# Tuning a minibinder against succinate dehydrogenase assembly factor 2

A tyrosine on one of the target's helices is the landmark of this site, with side chains from both helices of the binder gathered around it. The target is mitochondrial succinate dehydrogenase assembly factor 2 from Dracunculus medinensis, and the design is a 70-residue minibinder. Every structure and binding effect here is computed, not measured.

Target sequence: MTFVFLQLFLTVEQFSILNYRNETVETLRSRLIYQSKKRGILENDILIGGFAEINSLKNLNYSQLIEYDKIINGEHNEWDLYYYLSGRKELPADLKNSEVFKIIIDFVNEKKRRSFDKKKKIFV

Starting binder: SRRERIRRHYKRVFRAVRALYYEITAEFAQKGGSERDRRLIDLLLRALNYLKEERYGEFERVKREIVRLL

This is the structural model for those sequences.
């Protein structure tokens, strides 16, 4: 099914031109969910994958999905993303100014709070 | 400088590998695929992560595996 695209891997430039202009919102959402669940480090499979799974990214409109794509598929490596999401490293300007990245951080913080409350449920 | 030319080259490579990764994962997300498709996705993800970390030697080794599957 993807055989035609694989055989068109003749040059870097030709392949790049072929790809970037034809995603519907539904294809974009579907791709981003898959890519979110498969990051390359377990920490981000959990955090980014969990964010994408809870609402199937239906909480994001089209322009937010484009920004989400830039965040998870951009030039930030996986350990830096983890350190940014976990609050262990100060955010660079692009992420500090991203409302979508803030949404992800809020999810991560709520997940931490929910895990803590589970451990404390015996005090109720 | 030589280092900057190498980085520019691998930024172009990164965009191309990412485009291939987008196409394959979009199709796989909709309808699944073969064991070969899963292997290719794993290799492409590794390649992208190496490129983000400027580990160009490791990238070149993974690229050979990718070419073998094409």
């Amino acid at each position: 099914m993807t055989f035609v695209f694989l055989q068109l891997f003749l040059t870097v430039e030709q392949f790049s031109i072929l790809n970037y202009r034809n995603e519907t919102v539904e294809t974009l959402r579907s791709r981003l969910i898959y890519q979110s669940k498969k990051r390359g480090i377990l920490e981000n499979d959990i955090l980014i994958g969990g964010f994408a799974e809870i609402n199937s990214l239906k909480n994001l409109n089209y322009s937010q999905l484009i920004e989400y794509d830039k965040i998870i598929n951009g030039e930030h490596n996986e350990w830096d993303l983890y350190y940014y999401l976990s609050g262990r490293k100060e955010l660079p300007a692009d992420l500090k100014n991203s409302e979508v990245f803030k949404i992800i951080i809020d999810f991560v913080n709520e997940k931490k709070r929910r895990s803590f409350d589970k451990k404390k449920k015996i005090f109720v | 400088s030589r280092r900057e030319r190498i980085r520019r080259h691998y930024k172009r490579v990164f965009r191309a590998v990412r485009a291939l990764y987008y196409e394959i994962t979009a199709e796989f997300a909709q309808k699944g695929g073969s064991e070969r498709d899963r292997r290719l996705i794993d290799l492409l993800l590794r390649a992208l992560n190496y490129l983000k970390e400027e580990r160009y030697g490791e990238f070149e080794r993974v690229k050979r595996e990718i070419v073998r599957l094409l």

That tyrosine is Y34. The binder's first helix lies against it and its neighbors R31 and Q35, and also meets the target's greasy N-terminal stretch. The second helix reaches the target's loop residues K38 and R39, along with the segment from G74 to E78.

Each variant makes its swaps in the current lead, the best binder so far. At first, that is the starting design.

## L20F + K31W

With L20F + K31W, predicted affinity for the target falls sharply. Binder L20, on the first helix, nestles against the target's L6 and F15, while binder K31 has no lasting contact.

The variant has no reliable bound structure, so there are no new contacts to inspect. Both swaps add aromatic bulk, but neither can be blamed individually. The starting design remains the lead.

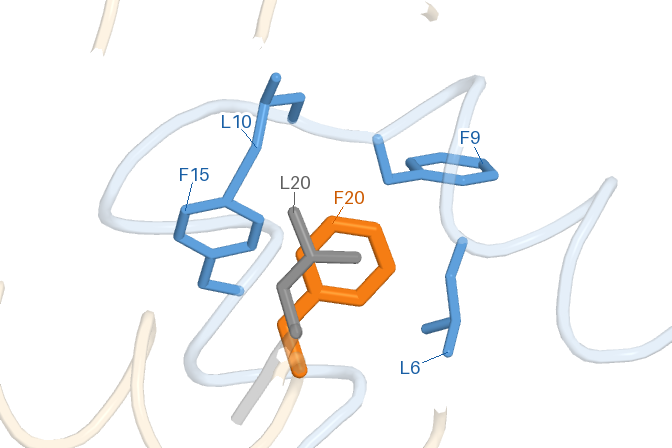
L20F with target residues L6, F9, L10 and F15, showing the old side chain in gray, the new one in orange and the target's residues in blue. Throughout, dashed lines are the polar contacts of just the one model drawn; only those that persist from model to model count as bonds in the text.

## D42E

The D42E variant's modelled grip is far looser than the lead's. On the binder's second helix, D42 forms a salt bridge with target K38. Glutamate keeps the negative charge but finds no steady partner, and neighboring binder I41 loses its contact with K38 too.

The extra methylene probably puts the carboxylate out of position. A salt bridge depends on geometry as well as charge, so even a conservative swap can be costly. D42 stays.

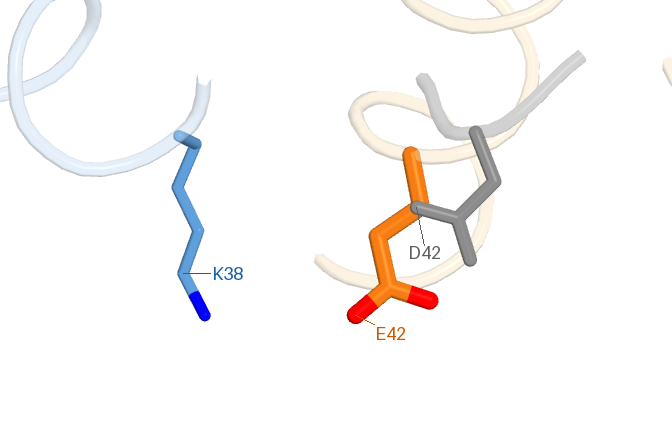
D42E with target residue K38.

## R18Q + A29Y

In the R18Q + A29Y variant, the computed interaction is greatly weakened. Both positions lie on the binder's first helix. R18 rests against target N73 and hydrogen bonds to its backbone, while A29 tucks against target S30 and Y34.

No convincing bound arrangement emerges after the swaps. Glutamine may lack arginine's reach, and tyrosine may not fit where a methyl group sits, but the pair cannot separate these ideas. Neither is kept.

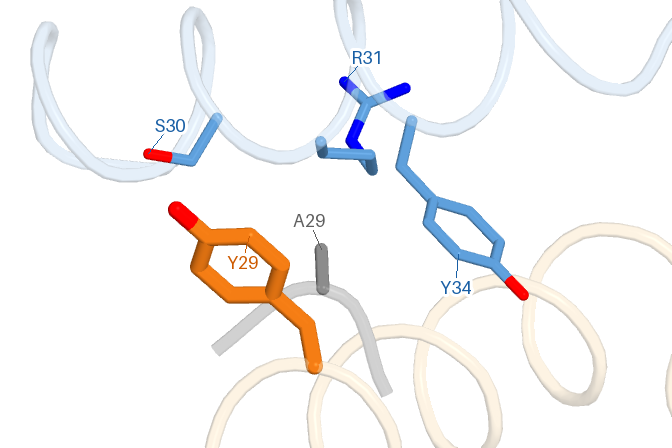
A29Y with target residues S30, R31 and Y34.

## A29E

Checked in silico, A29E looks like a major downgrade. This time the binder's alanine changes alone, and its fit against target S30 and Y34 gives way to a complex that cannot be modelled with confidence.

The likely lesson is that this spot has little room for a longer side chain, or makes a poor home for a charge that needs water around it. The lead keeps A29.

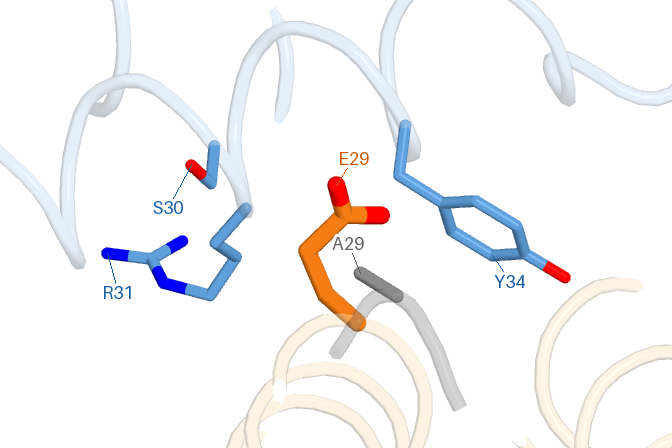
A29E with target residues S30, R31 and Y34.

## L20I + E23R

Here's what L20I + E23R does to this binder: it raises predicted affinity. Both first-helix positions face the target's N-terminal stretch. Isoleucine at 20 leans on target L8, where leucine meets L6 and F15. At 23, a glutamate lying against target F5 becomes an arginine that only grazes V4.

These contacts don't obviously explain the gain, and neither swap can claim it alone. Both carry forward into the new lead.

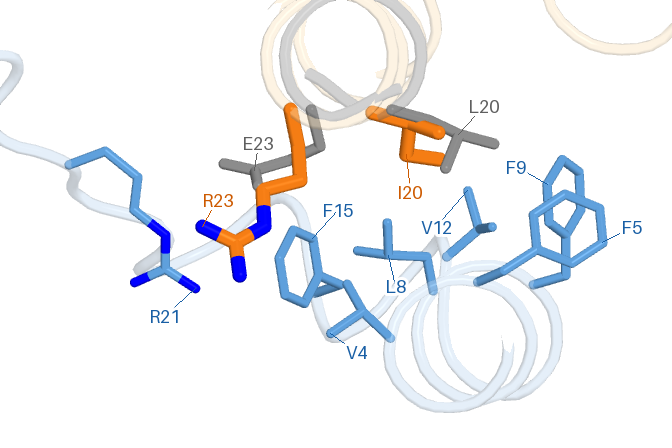
L20I + E23R with target residues V4, F5, L8, F9, V12, F15 and R21.

## T25N + L40E

With T25N + L40E, affinity is expected to drop steeply. In the current lead, first-helix T25 sits against target Y34 and Q35 and hydrogen bonds to Q35. Second-helix L40 touches target F5.

The variant settles into no dependable pose. Asparagine can form hydrogen bonds but lacks threonine's branched shape, and glutamate brings charge to a greasy contact. Either could be responsible, and both are dropped.

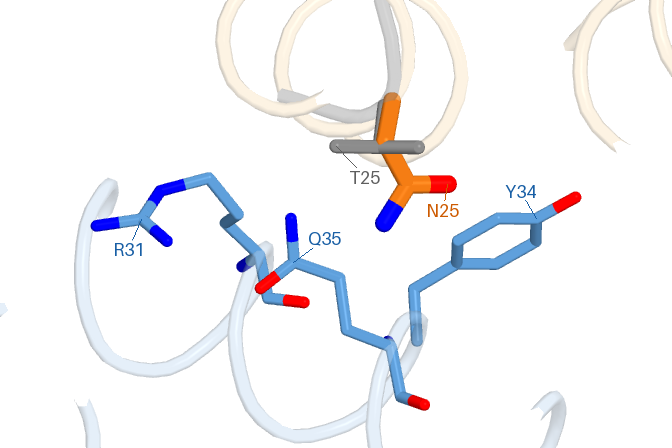
T25N, with the variant laid onto the earlier design's pose, beside target residues R31, Y34 and Q35.

## E27Q

The E27Q variant's predicted grip is about as tight as before. Binder E27, on the first helix, lies against target M1. The neutral glutamine holds no consistent contact, while binder A16 picks one up with target F9.

Neither the charge nor the M1 contact appears essential. With no clear gain, the lead is unchanged.

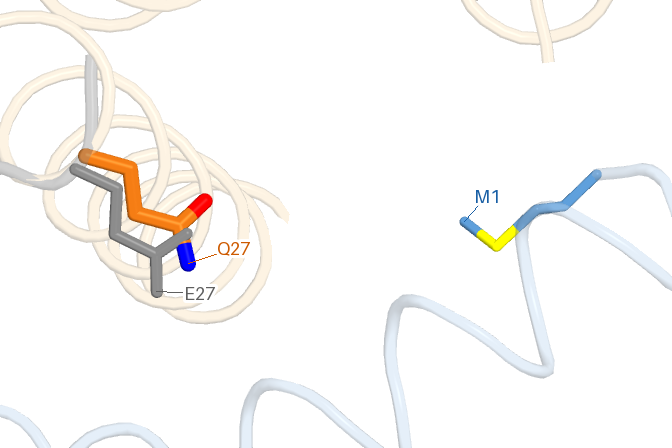
E27Q with target residue M1.

## T25V + L40N

In the T25V + L40N variant, the modelled interaction is much weaker. Valine resembles threonine in shape and still meets target Y34 and Q35, but without a hydroxyl it loses the hydrogen bond to Q35. Asparagine at 40 lets go of target F5. The binder also shifts, and its A29 parts from Y34.

Either the missing hydrogen bond or the lost hydrophobic contact could matter. As in T25N + L40E, the two positions change together, so their roles remain entangled. T25 and L40 stay.

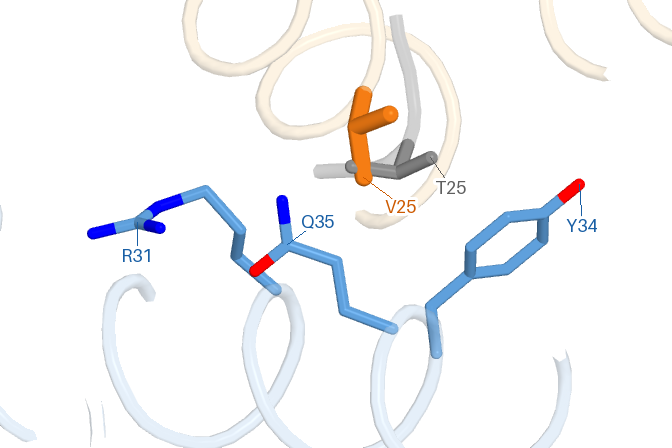
T25V with target residues R31, Y34 and Q35.

## D37F + N49Q

In silico, D37F + N49Q looks like a severe downgrade. On the binder's second helix, D37 only brushes target M1, while N49 hydrogen bonds to the backbone of target R39.

The variant cannot be placed reliably on the target. A backbone partner has little freedom to adjust, so the longer glutamine may miss it, though trading aspartate for a bulky ring could also hurt. Neither swap carries forward.

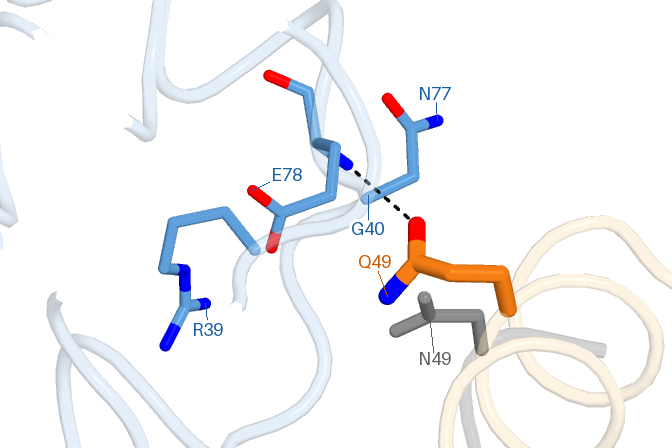
N49Q with target residues R39, G40, N77 and E78.

## A16Q + I20V

Here's what A16Q + I20V does: it leaves predicted affinity roughly unchanged. In the lead's first helix, A16 touches target V12 and I20 touches target L8. Neither replacement keeps a stable contact, and the binder moves on the target.

Losing both contacts at so little cost suggests that this part of the interface is adaptable. The current lead stands.

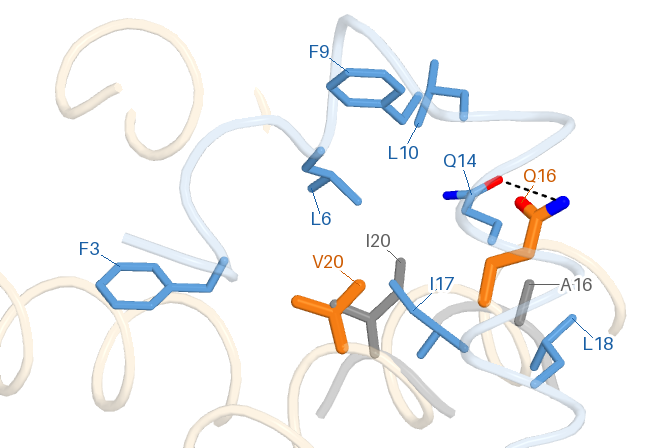
A16Q + I20V with target residues F3, L6, F9, L10, Q14, I17 and L18.

## E53A

With E53A, predicted affinity decreases. Binder E53, on the second helix, rests against target N77, which the shorter alanine hardly reaches. Next door, binder K52 gains a salt bridge with target E78 but loses its hydrogen bond to the backbone of G74.

The new charge pair apparently fails to make up for what is lost, a reminder to check a swap's neighbors too. E53 stays.

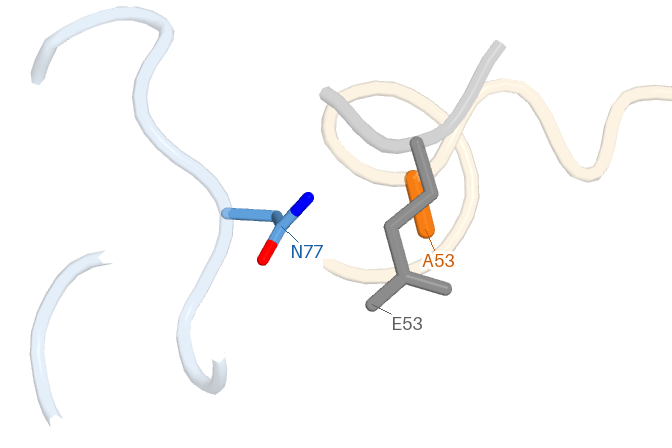
E53A with target residue N77.

## A16P

The A16P variant's computed grip is neither clearly tighter nor looser. Alanine's contact with target V12 gives way to glancing contacts with F9 and F15.

Proline lacks a backbone NH and often disturbs a helix, so this tolerance is surprising, and the contacts don't explain it. The lead keeps A16.

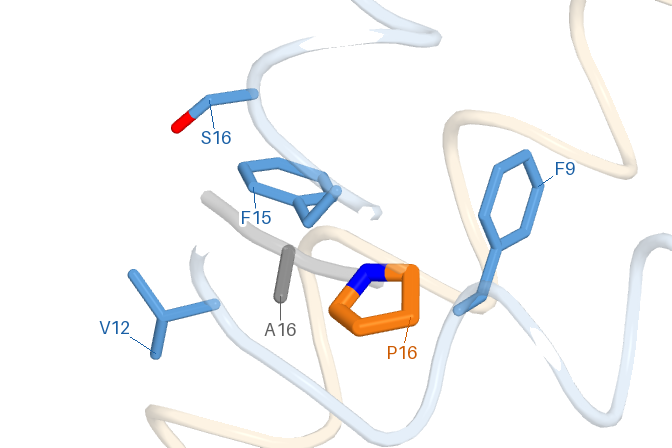
A16P with target residues F9, V12, F15 and S16.

## E27D + L44M

In the E27D + L44M variant, the predicted interaction is essentially preserved. Shortening binder E27 removes its contact with target M1. Position 44, on the second helix, has no regular target partner as either leucine or methionine. Elsewhere, binder Y22 gains packing against target D69.

As with E27Q, the M1 contact seems dispensable. Neither swap is adopted.

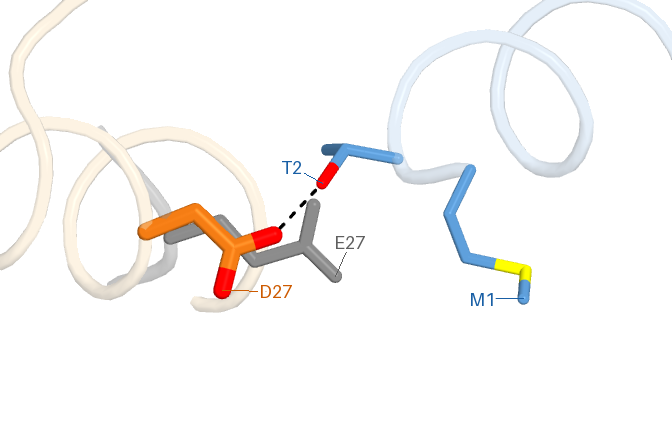
E27D with target residues M1 and T2.

## K11R + I20W

Checked computationally, K11R + I20W looks like a wash. First-helix position 11 stays positive and only skims target E75 either way. Tryptophan at 20 exchanges isoleucine's contact with target L8 for the aromatic rings of F5 and F9.

Position 20 can evidently hold a large ring in this background, so bulk there is a doubtful explanation for the L20F + K31W result. The lead stays as it is.

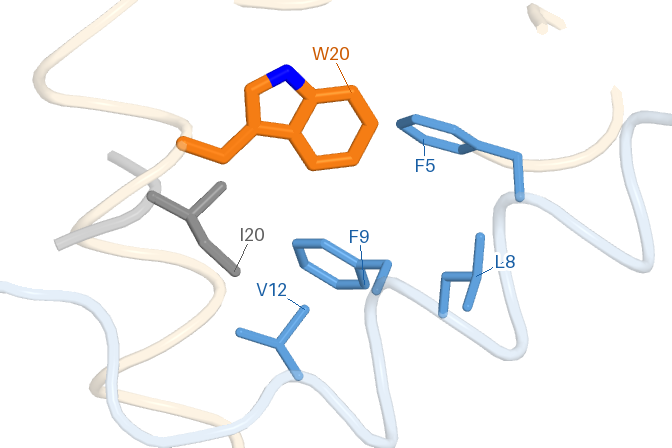
I20W with target residues F5, L8, F9 and V12.

## Y21L

Here's what Y21L does to this binder: it sharply lowers predicted affinity. Y21, on the first helix, lies against target Q35. With leucine there, no trustworthy complex emerges.

Hydrophobic character alone seems insufficient. Tyrosine's broad, flat ring may suit the glutamine better, or may help support the binder's own fold. Y21 stays.

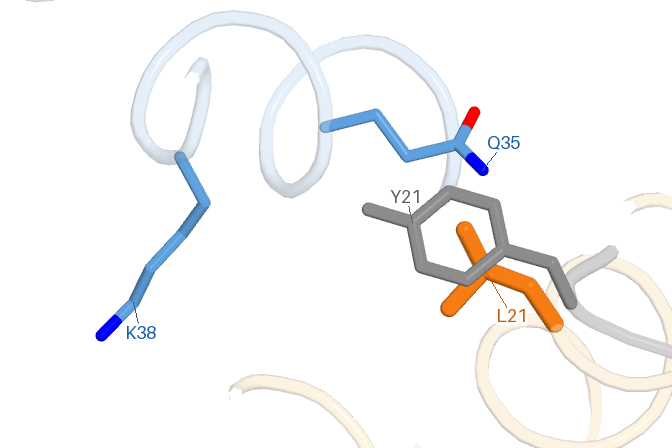
Y21L with target residues Q35 and K38.

## A29Y + L45Y

With A29Y + L45Y, affinity is expected to fall a long way. Binder A29 fits against target S30 and Y34, while second-helix L45 rests on target K38 and R39, whose long side chains offer nonpolar surface below their charged tips.

The variant's bound position is too uncertain to read. Every larger residue tried at 29 accompanies a large predicted loss, which points to crowding there and leaves the effect of L45Y unknown. Both swaps are discarded.

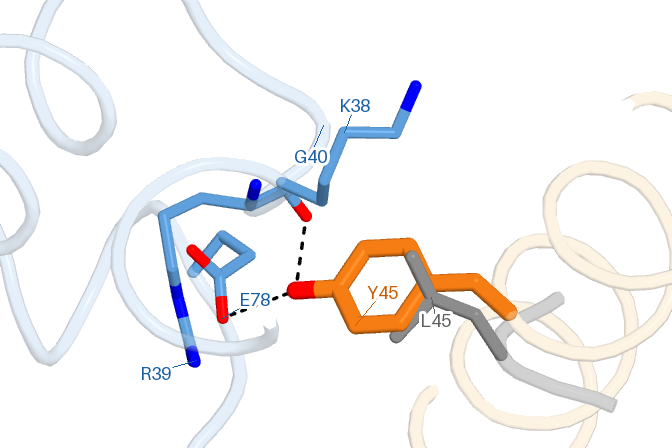
L45Y with target residues K38, R39, G40 and E78.

## Y22I

The Y22I variant's modelled grip is tighter than before. Binder Y22, on the first helix, contacts target R31 and N73 and hydrogen bonds to D69. Isoleucine keeps R31, gives up the other partners and meets the target's Y20 as the binder repositions.

A compact, nonpolar side chain may let the helix seat more comfortably, outweighing the lost hydrogen bond. This variant becomes the lead.

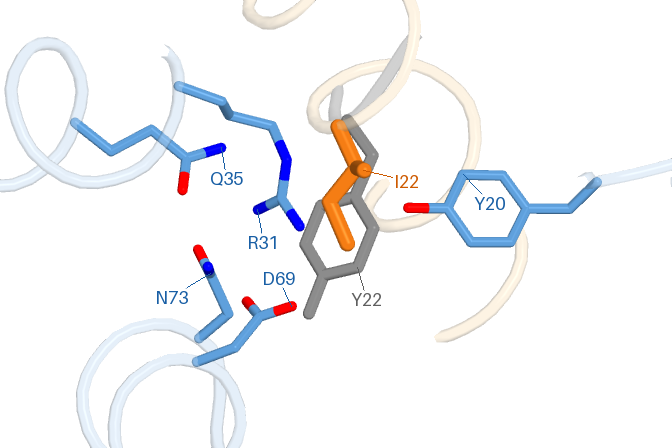
Y22I with target residues Y20, R31, Q35, D69 and N73.

## The resulting design: L20I + Y22I + E23R

The best design overall carries L20I + Y22I + E23R. It is predicted to bind far better than the starting design, and its interface is modelled with confidence. In this complex, binder V17 and I20 lie against target F9, and binder R23 against target F5.

Final binder: SRRERIRRHYKRVFRAVRAIYIRITAEFAQKGGSERDRRLIDLLLRALNYLKEERYGEFERVKREIVRLL

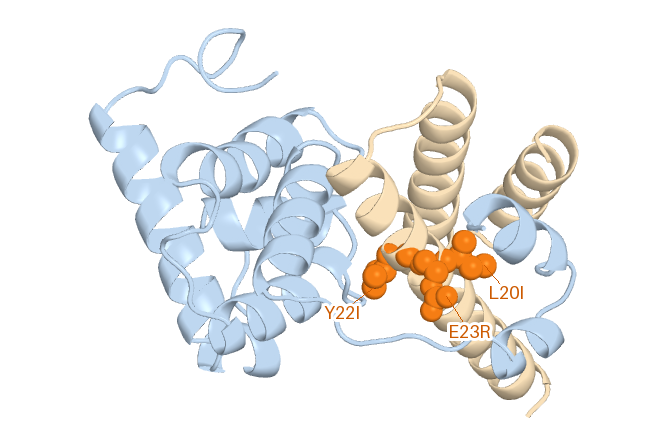
The whole final complex, with the target in pale blue, the binder in pale orange and the side chains changed by L20I + Y22I + E23R as orange spheres.

## What this target wants

The predictions favor a close fit along the target helix bearing S30, R31, Y34 and Q35. Single swaps support tyrosine at binder position 21, a compact isoleucine at 22 and a small alanine at 29. Binder F28 and I41 add nonpolar packing around Y34. Threonine at 25, hydrogen bonded to Q35, and leucine at 40 look worth keeping, though they are only changed together.

Around the target's loops, the predictions favor glutamate over alanine at binder position 53, against target N77. They also favor aspartate over glutamate at 42, although its salt bridge to target K38 is not among the final contacts. Binder R18, N49 and K52 hydrogen bond to the target backbone at N73, R39 and G74, respectively, and binder L45 covers target K38 and R39. These contacts appear in the best design, but none of those binder residues is swapped alone.

The face toward the target's N-terminal stretch is more forgiving. Binder I20 and R23 are favored as a pair, and positions 16, 20 and 27 accept varied side chains with little predicted change. The swaps to avoid are those that add bulk or charge at 29, trade the ring at 21 for leucine, lengthen the acid at 42, trim 53 to alanine or disturb 25 and 40 together.